Student: The target is cyclin-dependent kinase inhibitor 3, with this sequence: MKPPSSLQTSEFDSSDEEPIEDEQTPIQISWLPLSRVNCSQFLGLCALPGCKFKNVRRNIQKDTEELKSYGIQDIFVFCTRGELSKYRVPNLLDLYHQYGIITHHHPIPDGGTPDIASCCEIMEELAICLKNNRKTLIHCYGGLGRSCLVAACLLLYLSDTVSPQQAIDSLRDLRGSGAIQTIKQYNYLHEFRDKLAAHLSSRDSLSRSVSR

The starting minibinder has this sequence: MLLTEKFKTQKANDKRIEEIFILFRQAEENGVTDDEDEYFLTFFEFYPKGSKKKSYGVIYPDPNQ

Predicted complex (target, then binder):
């Protein structure tokens, strides 16, 4: 009758009524070119799929199908599990998995920043995706703040010559004036290279200590 | 107290946003604000009455209050 893998809205019908076909706008993905950091790839940024917009809830299955149709292979998610519940998409990560999308879940508090060890892990995972030519998307709730912070960190990570302000400007050009949303996020970008260098030095020293 | 500022161009708005972040960093360094406090800026776009050209704005808390 229906394909076993179907997530059609008919599974939620209570009365045998066909749901009215809801025509929603395509997911808006901003593609950050990485050419200025000598990478021929792009990084996608978007808002949280399946979320309410202008008092209309988007269809999470249609959004995920659209992401798959764009060829998205890897998604980095910065929402906490509490946020996914709050925004009524608690099963989003399971849905990505069902569509064969590799999911990298790295929760960051809203308006906050990752600790430097977590950020380093995110950078290493993103770099692997880019090296393997995988079409990669990142998102948080709005596809701003946290997502733009991580994207700006990636620009600083891939190049010694991009300044924090240049990274911020690139993300504002891509996502608008609200790309960086808090003073904590702003300060993090200006401190990123120093914190990363200290972290890598400490990680190297700790590794030698443990081996003894 | 929330302060609201408006600009005719995105470039002018972005320049002011940078100045606002610098003010918050200075307040943080001077002990007026705590680095554990999350200060969100609110960003908006609008069309002034009788204008077909978009304007830009930012709302932010006064870092000295």
């Amino acid at each position: 009758m229906k394909p076993p893998s179907s997530l059609q809205t008919s599974e939620f019908d209570s009365s045998d009524e066909e749901p009215i076909e809801d025509e929603q706008t395509p997911i808006q993905i901003s593609w950050l070119p990485l050419s200025r950091v000598n990478c021929s790839q792009f990084l996608g940024l978007c808002a949280l799929p399946g979320c309410k917009f202008k008092n209309v809830r988007r269809n999470i299955q249609k959004d995920t199908e659209e992401l798959k149709s764009y060829g998205i292979q890897d998604i980095f998610v910065f929402c906490t599990r509490g946020e996914l519940s709050k925004y009524r998409v608690p099963n989003l990560l399971d849905l990505y998995h069902q569509y064969g999308i590799i999911t990298h879940h790295h929760p960051i508090p809203d308006g906050g920043t990752p600790d430097i060890a977590s950020c380093c892990e995110i950078m290493e995972e993103l770099a692997i995706c880019l090296k393997n030519n995988r079409k990669t998307l990142i998102h948080c709730y709005g596809g701003l703040g946290r997502s733009c912070l991580v994207a700006a960190c990636l620009l600083l990570y891939l190049s010694d010559t991009v300044s924090p302000q240049q990274a911020i400007d690139s993300l504002r050009d891509l996502r608008g004036s609200g790309a960086i949303q808090t003073i904590k996020q702003y300060n993090y970008l200006h401190e990123f290279r120093d914190k990363l260098a200290a972290h890598l030095s400490s990680r190297d020293s700790l590794s030698r200590s443990v081996s003894r | 107290m929330l302060l609201t500022e408006k600009f005719k161009t995105q470039k002018a708005n972005d320049k002011r946003i940078e100045e606002i972040f610098i003010l918050f960093r200075q307040a943080e360094e001077n002990g007026v604000t705590d680095d554990e406090d999350e200060y969100f800026l609110t960003f908006f776009e609008f069309y002034p009455k009788g204008s077909k050209k978009k304007s830009y704005g930012v709302i932010y808390p006064d870092p000295n209050q």

Tutor: All the structures and binding outcomes here are predicted by computation, not measured.

Student: The first step changes the binder's glutamate 28 to aspartate, in the first helix. What happens?

Tutor: It is predicted to weaken binding, so the starting design remains the running best. Glu28 hydrogen-bonds to the target's Asn187. Aspartate is one carbon shorter and may not reach, but the variant cannot be placed reliably on the target, so that is only an inference.

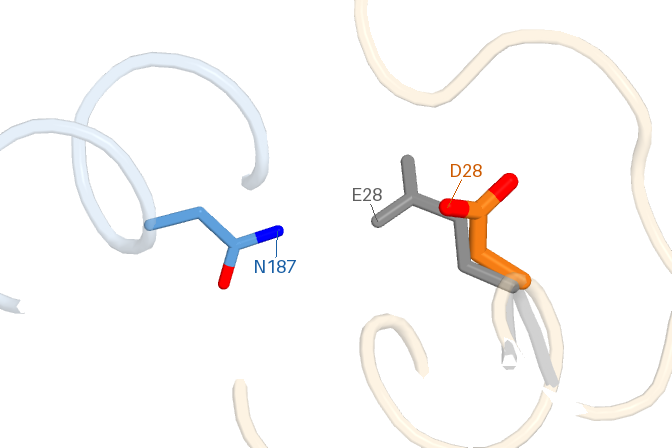
Glutamate 28 to aspartate is overlaid on the earlier pose near Asn187, with the old side chain gray, the new one orange and target residues blue. Throughout, dashed lines are the polar contacts of just the one model drawn; a bond that most other predictions lack is treated as absent in the text.

Student: What about phenylalanine 40 to arginine, in a binder loop?

Tutor: That is predicted to strengthen binding greatly, and Arg40 enters the running best. Phenylalanine rests against the target's Gly111 and Thr182. Arginine keeps the Thr182 contact while adding a salt bridge to Asp110 and a hydrogen bond to Gln181, so a long, positive side chain seems to suit this polar patch. Elsewhere, the binder's Gln10 and Arg25 gain contacts with the target's Gly176 and Tyr186, respectively.

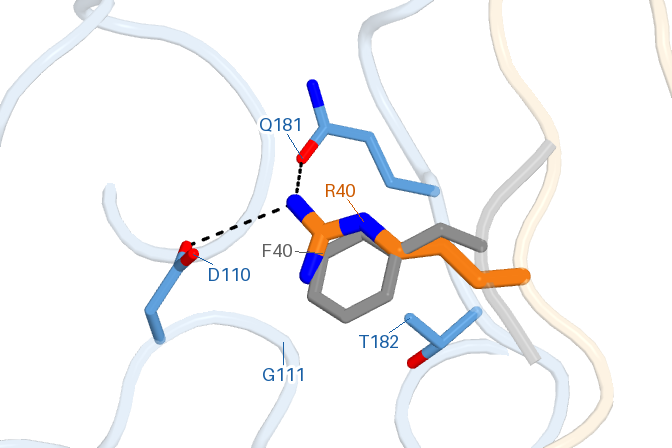
Phenylalanine 40 to arginine is shown with the target's Asp110, Gly111, Gln181 and Thr182.

Student: And phenylalanine 43 to alanine, in the second strand?

Tutor: Predicted binding strengthens, and the running best takes on Ala43. The ring lies against the target's Ser177, Gly178 and Gln181, whereas alanine touches only Ser177. The binder's Glu18 now leans on the target's Arg172, and its Phe21 on Gln181, although its Arg25 leaves Tyr186 and its Asp14 nears the like-charged Asp173. Removing bulk may let the binder settle better against this target loop.

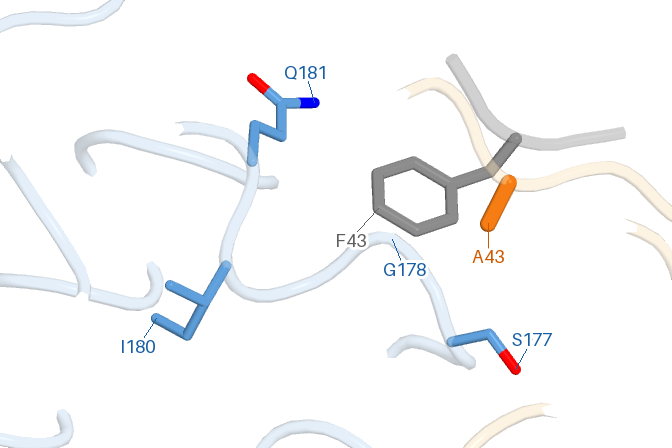
Phenylalanine 43 to alanine appears beside the target's Ser177, Gly178, Ile180 and Gln181.

Student: How does glutamate 18 to arginine fare, in the first helix?

Tutor: It is expected to weaken binding and is dropped. Glutamate hydrogen-bonds to the target's Gln165 and Tyr186 and forms a salt bridge with Arg172. Arginine pairs with the target's Asp169 instead and still touches Gln165, but gives up those bonds, while the binder's Phe21 loses the target's Ile180. The new ion pair apparently cannot repay the losses.

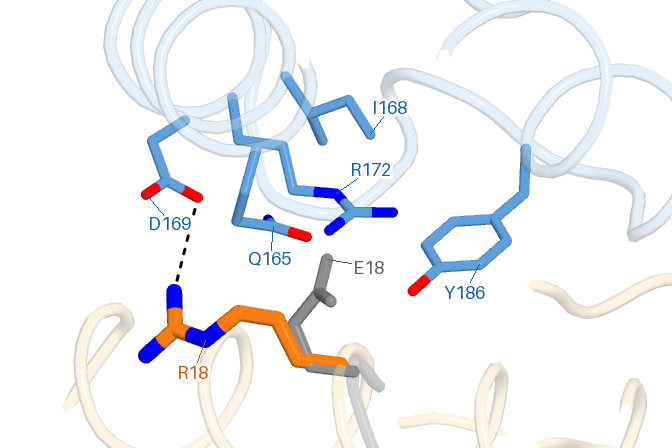
Glutamate 18 to arginine is drawn with the target's Gln165, Asp169, Arg172 and Tyr186.

Student: What if the mutation is glutamate 18 to aspartate?

Tutor: Predicted binding is about the same, so the running best keeps Glu18. Aspartate retains the bonds to the target's Gln165 and Arg172, though it loses Tyr186 and sits near the negative Asp169. Set beside the arginine result, this suggests that charge matters more here than length.

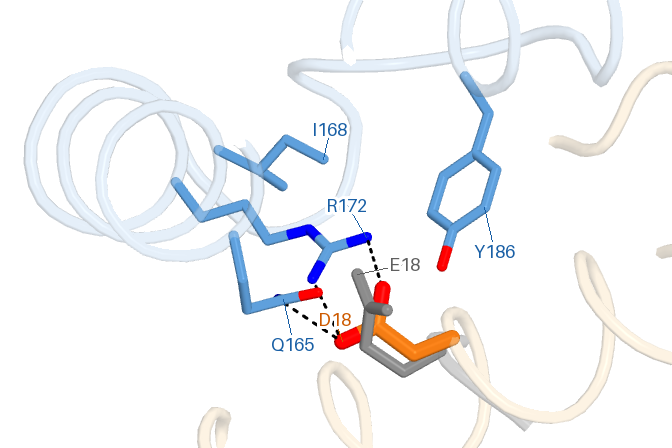
Glutamate 18 to aspartate is shown near the target's Gln165, Arg172 and Tyr186.

Student: Next door, what does isoleucine 17 to phenylalanine do?

Tutor: A large weakening of binding is predicted, and Ile17 stays. Isoleucine sits against the target's Ser177. The phenylalanine variant has no dependable bound arrangement, so its contacts are unknown, but the rigid ring may be too large for the space.

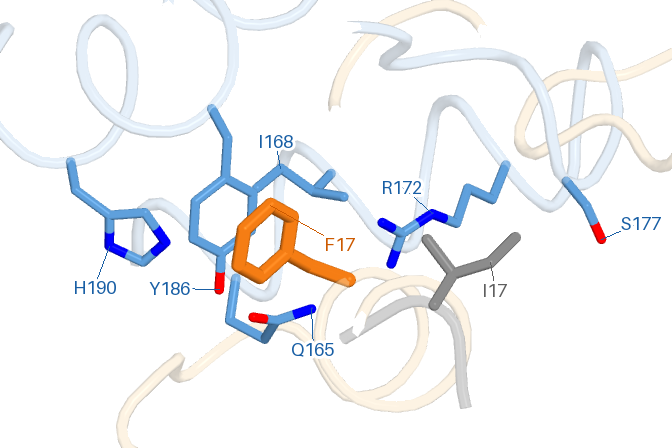
Isoleucine 17 to phenylalanine is overlaid on the earlier pose among target residues including Ile168, Arg172, Ser177 and Tyr186.

Student: Suppose two loop mutations come together, tyrosine 39 to asparagine and arginine 40 to lysine?

Tutor: The pair is predicted to weaken binding sharply, and neither is kept. Tyr39 lies against the target's Ile183, and their backbones share a hydrogen bond, while asparagine only grazes that area. Lysine preserves the salt bridge to the target's Asp110 but lacks arginine's hydrogen bond to Gln181. The binder also shifts, with its Glu18 no longer pressed against the target's Arg172 and its Glu28 no longer bonded to Asn187. The blame cannot be assigned to either mutation alone.

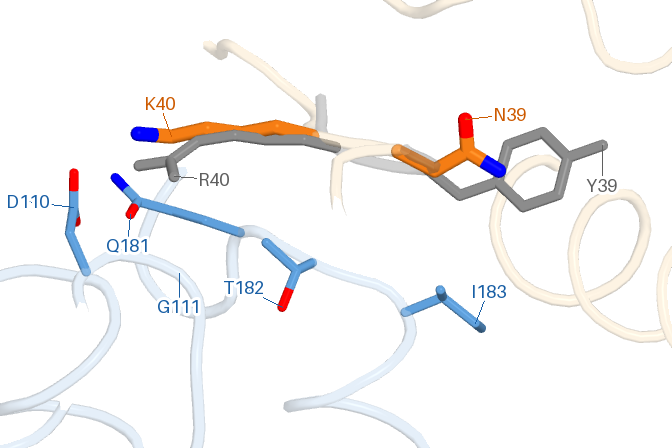
Tyrosine 39 to asparagine and arginine 40 to lysine appear with the target's Asp110, Gln181, Thr182 and Ile183.

Student: What comes of glutamate 36 to aspartate, also in the loop?

Tutor: It makes little difference to predicted binding and is not carried forward. Glu36 only brushes the target's Ile183 and Lys184, and aspartate makes no lasting contact, so there is probably little to lose. The binder's Glu38 picks up a contact with the target's Thr182, without evident benefit.

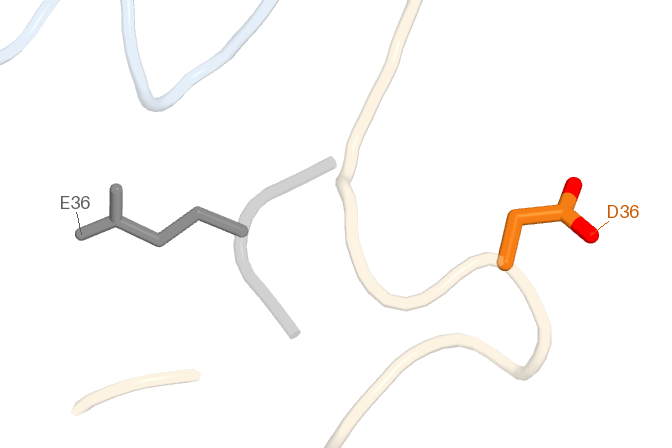
Glutamate 36 to aspartate is shown with the old binder overlaid on the new pose and no target residue close enough to draw.

Student: Back in the helix, how about glutamate 28 to glutamine?

Tutor: Binding is predicted to hold level, leaving the running best as it is. In this design Glu28 both touches the target's Ile183 and hydrogen-bonds to Asn187. Glutamine keeps only the Ile183 contact, which suggests that neither the charge nor that hydrogen bond is essential here.

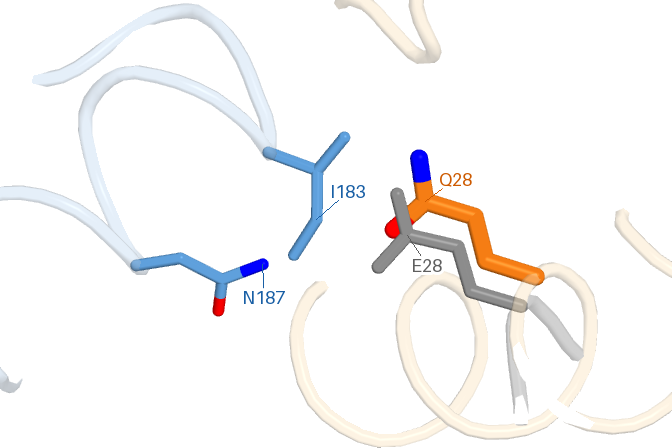
Glutamate 28 to glutamine is drawn beside the target's Ile183 and Asn187.

Student: And aspartate 37 to tryptophan, in the loop?

Tutor: This step is predicted to weaken binding severely, so Asp37 remains. Aspartate makes only a glancing contact with the target's Lys184, and the variant cannot be positioned with confidence. So slight a contact does not explain the size of the loss. Perhaps the large ring crowds the interface or changes the loop's shape.

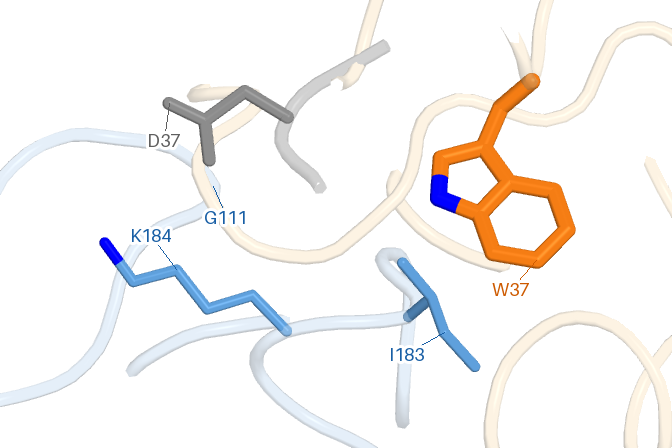
Aspartate 37 to tryptophan is overlaid on the earlier pose near the target's Gly111, Ile183 and Lys184.

Student: What happens with glutamate 18 to aspartate plus glutamate 28 to leucine?

Tutor: Together they are predicted to strengthen binding, and both join Arg40 and Ala43 in the running best. Asp18 again holds the target's Gln165 and Arg172 while losing Tyr186, and the binder's Asp14 is no longer close to the target's Asp173. Leu28 gives up the hydrogen bond to the target's Asn187 but stays against Ile183. Since Asp18 alone changes little, the gain probably comes from a hydrophobic partner for Ile183, though the two mutations may depend on each other.

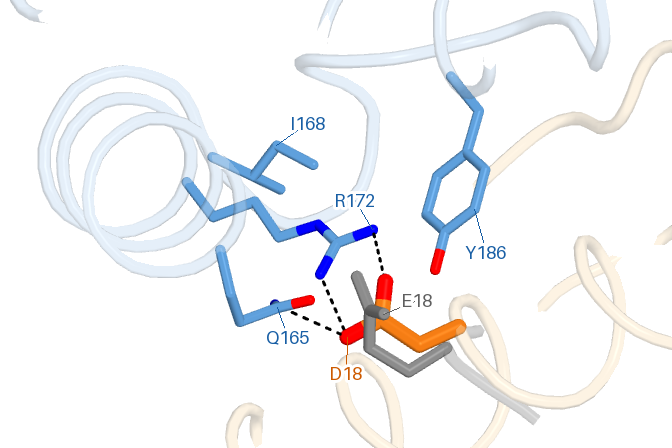
Glutamate 18 to aspartate appears with the target's Gln165, Ile168, Arg172 and Tyr186.

Student: How does isoleucine 22 to glutamine do, in the same helix?

Tutor: No real change in binding is predicted, and Ile22 stays. Isoleucine skims the target's Tyr186, while glutamine hydrogen-bonds to it. An exposed hydrogen bond often just replaces one with water, which may be why it adds so little.

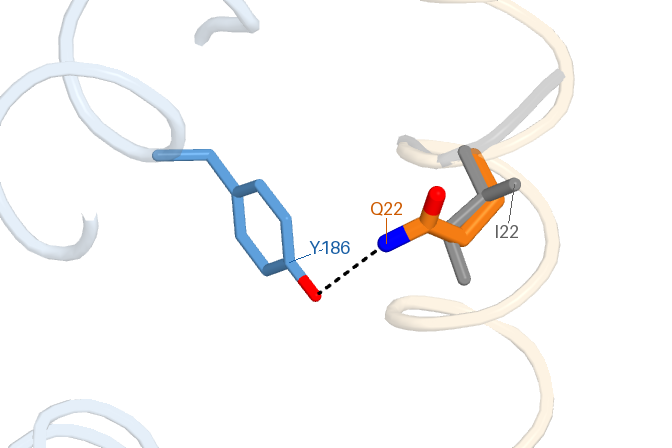
Isoleucine 22 to glutamine is shown next to the target's Tyr186.

Student: And isoleucine 22 to threonine?

Tutor: That also leaves predicted binding about level, and it is not kept. The smaller threonine has no persistent contact with the target, so isoleucine's faint touch on the target's Tyr186 seems to be worth little.

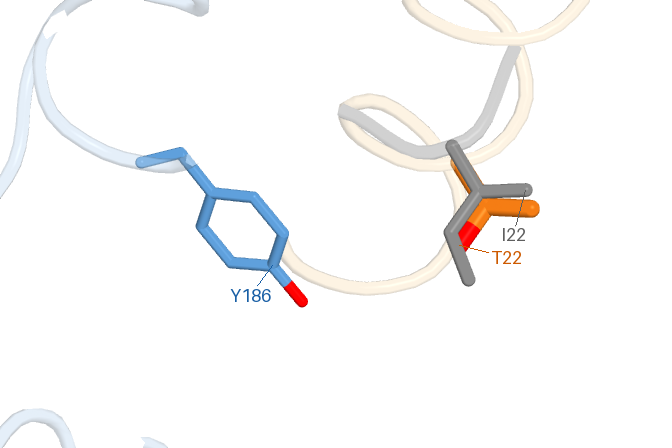
Isoleucine 22 to threonine is drawn with the target's Tyr186.

Student: What about aspartate 14 to asparagine, earlier in the helix?

Tutor: Expected binding is essentially unchanged, so Asp14 remains. Both side chains lie against the target's Arg172 and hydrogen-bond to Ser177. Shape and hydrogen bonding appear to count for more here than charge.

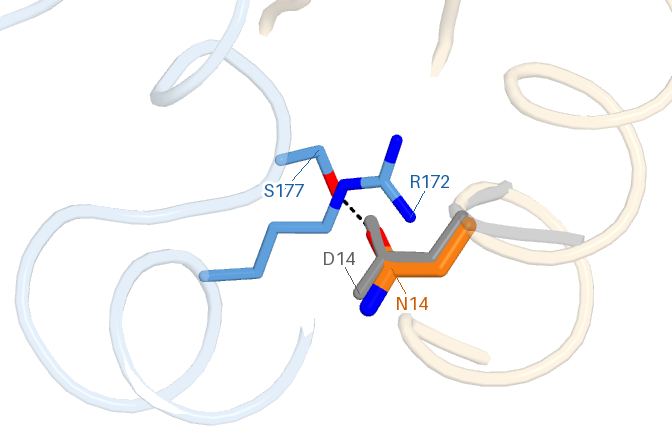
Aspartate 14 to asparagine appears beside the target's Arg172 and Ser177.

Student: What does isoleucine 22 to histidine give?

Tutor: It is predicted to bind about as well as the running best, which stands. Histidine trades the marginal contact with the target's Tyr186 for no stable contact at all. With such different side chains tolerated, position 22 probably lies at the edge of the interface.

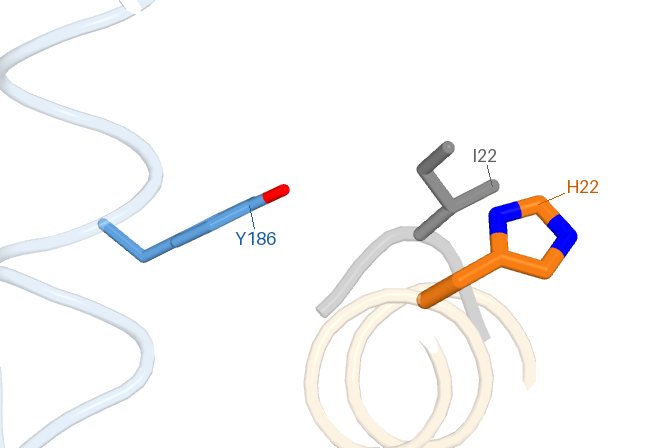
Isoleucine 22 to histidine is shown near the target's Tyr186.

Student: How about glutamine 10 to lysine, in that helix too?

Tutor: Predicted binding hardly moves, and Gln10 is retained. Both residues hydrogen-bond to the backbone of the target's Arg172. Lysine adds a salt bridge to the target's Asp173 and touches Gly176, but the binder's Asn13 loses its hydrogen bond to the target's Ser177. The gains and the loss may cancel.

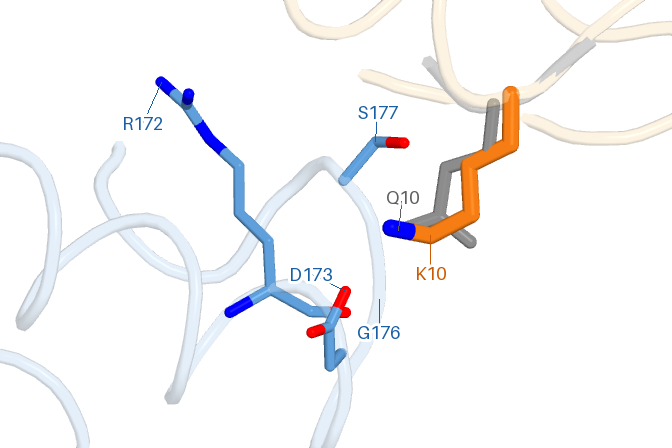
Glutamine 10 to lysine is drawn with the target's Arg172, Asp173, Gly176 and Ser177.

Student: What follows from isoleucine 17 to serine together with leucine 28 to isoleucine?

Tutor: The combination is predicted to weaken binding and is set aside. Ser17 loses isoleucine's contact with the target's Ser177 and only just reaches Arg172, while Ile28 meets the target's Ile183 as leucine does. That makes position 17 the likelier cause, although neither mutation is seen alone.

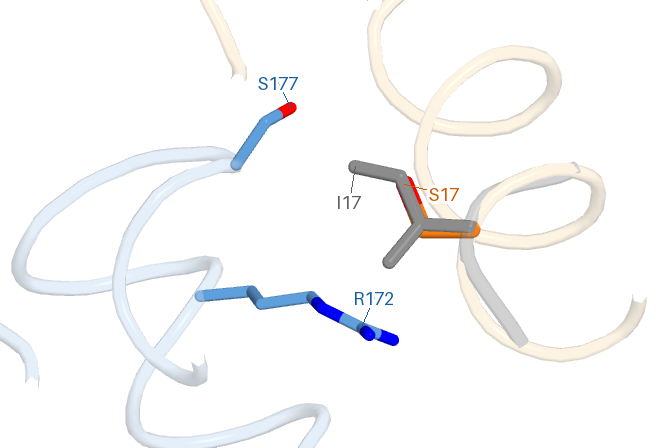
Isoleucine 17 to serine appears near the target's Arg172 and Ser177.

Student: And glutamine 10 to tyrosine with aspartate 14 to asparagine?

Tutor: Binding is predicted to weaken greatly, so neither is adopted. In the running best, Gln10 hydrogen-bonds to the backbone of the target's Arg172, and Asp14 to the target's Ser177. The variant gives no trustworthy complex to compare. Because Asn14 alone is tolerated, suspicion falls on the bulky tyrosine or on the pairing.

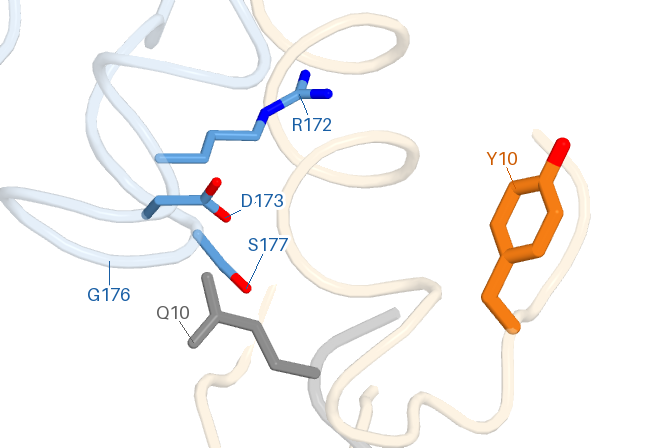
Glutamine 10 to tyrosine is overlaid on the earlier pose by the target's Arg172, Asp173, Gly176 and Ser177.

Student: Which design is best overall?

Tutor: The one carrying Asp18, Leu28, Arg40 and Ala43. It is predicted to bind far more strongly than the start, and its interface is modelled with confidence. Its sequence is: MLLTEKFKTQKANDKRIDEIFILFRQALENGVTDDEDEYRLTAFEFYPKGSKKKSYGVIYPDPNQ

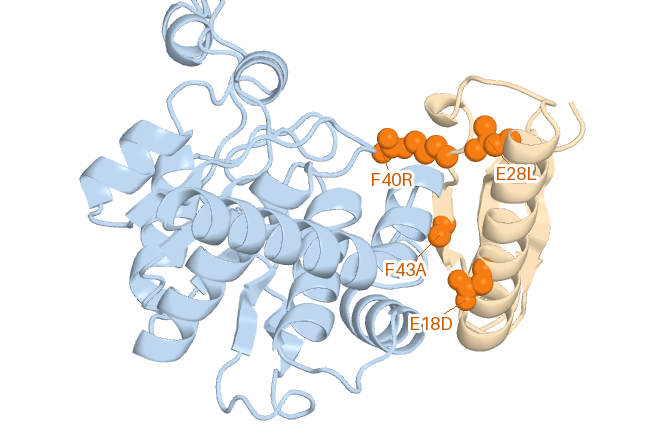
The whole final complex has the target in pale blue, the binder in pale orange and the side chains that differ from the start as orange spheres.

Student: So what does this target want from a binder?

Tutor: The predictions favor a hydrophobic center with polar anchors around it. The binder's Phe21, Phe24, Leu28 and Tyr39 gather on the target's Ile183, and Phe21 also spans the target's Ile180 to Thr182 and Tyr186. The backbones of the binder's Tyr39 and Leu41 hydrogen-bond to those of the target's Ile183 and Gln181. The case for Phe21, Phe24 and Leu41 rests on modelled contacts alone, since no step changes them.

For anchors, they favor arginine at 40, facing the target's Asp110 and Gln181, and an acidic residue at 18, facing its Arg172 and Gln165. In the best design, the binder's Asp37 also pairs with the target's Lys184. Around the target's Arg172 and Ser177, the preferred arrangement is a small residue at 43, isoleucine at 17 and hydrogen-bonding side chains at 10, 13 and 14. Positions 22 and 36 look tolerant.

The predictions argue against large rings at 17, 37 and 43, and probably at 10, as well as arginine at 18 and aspartate at 28. They also disfavor replacing Tyr39 and Arg40 together with asparagine and lysine, and possibly shrinking position 17 to serine.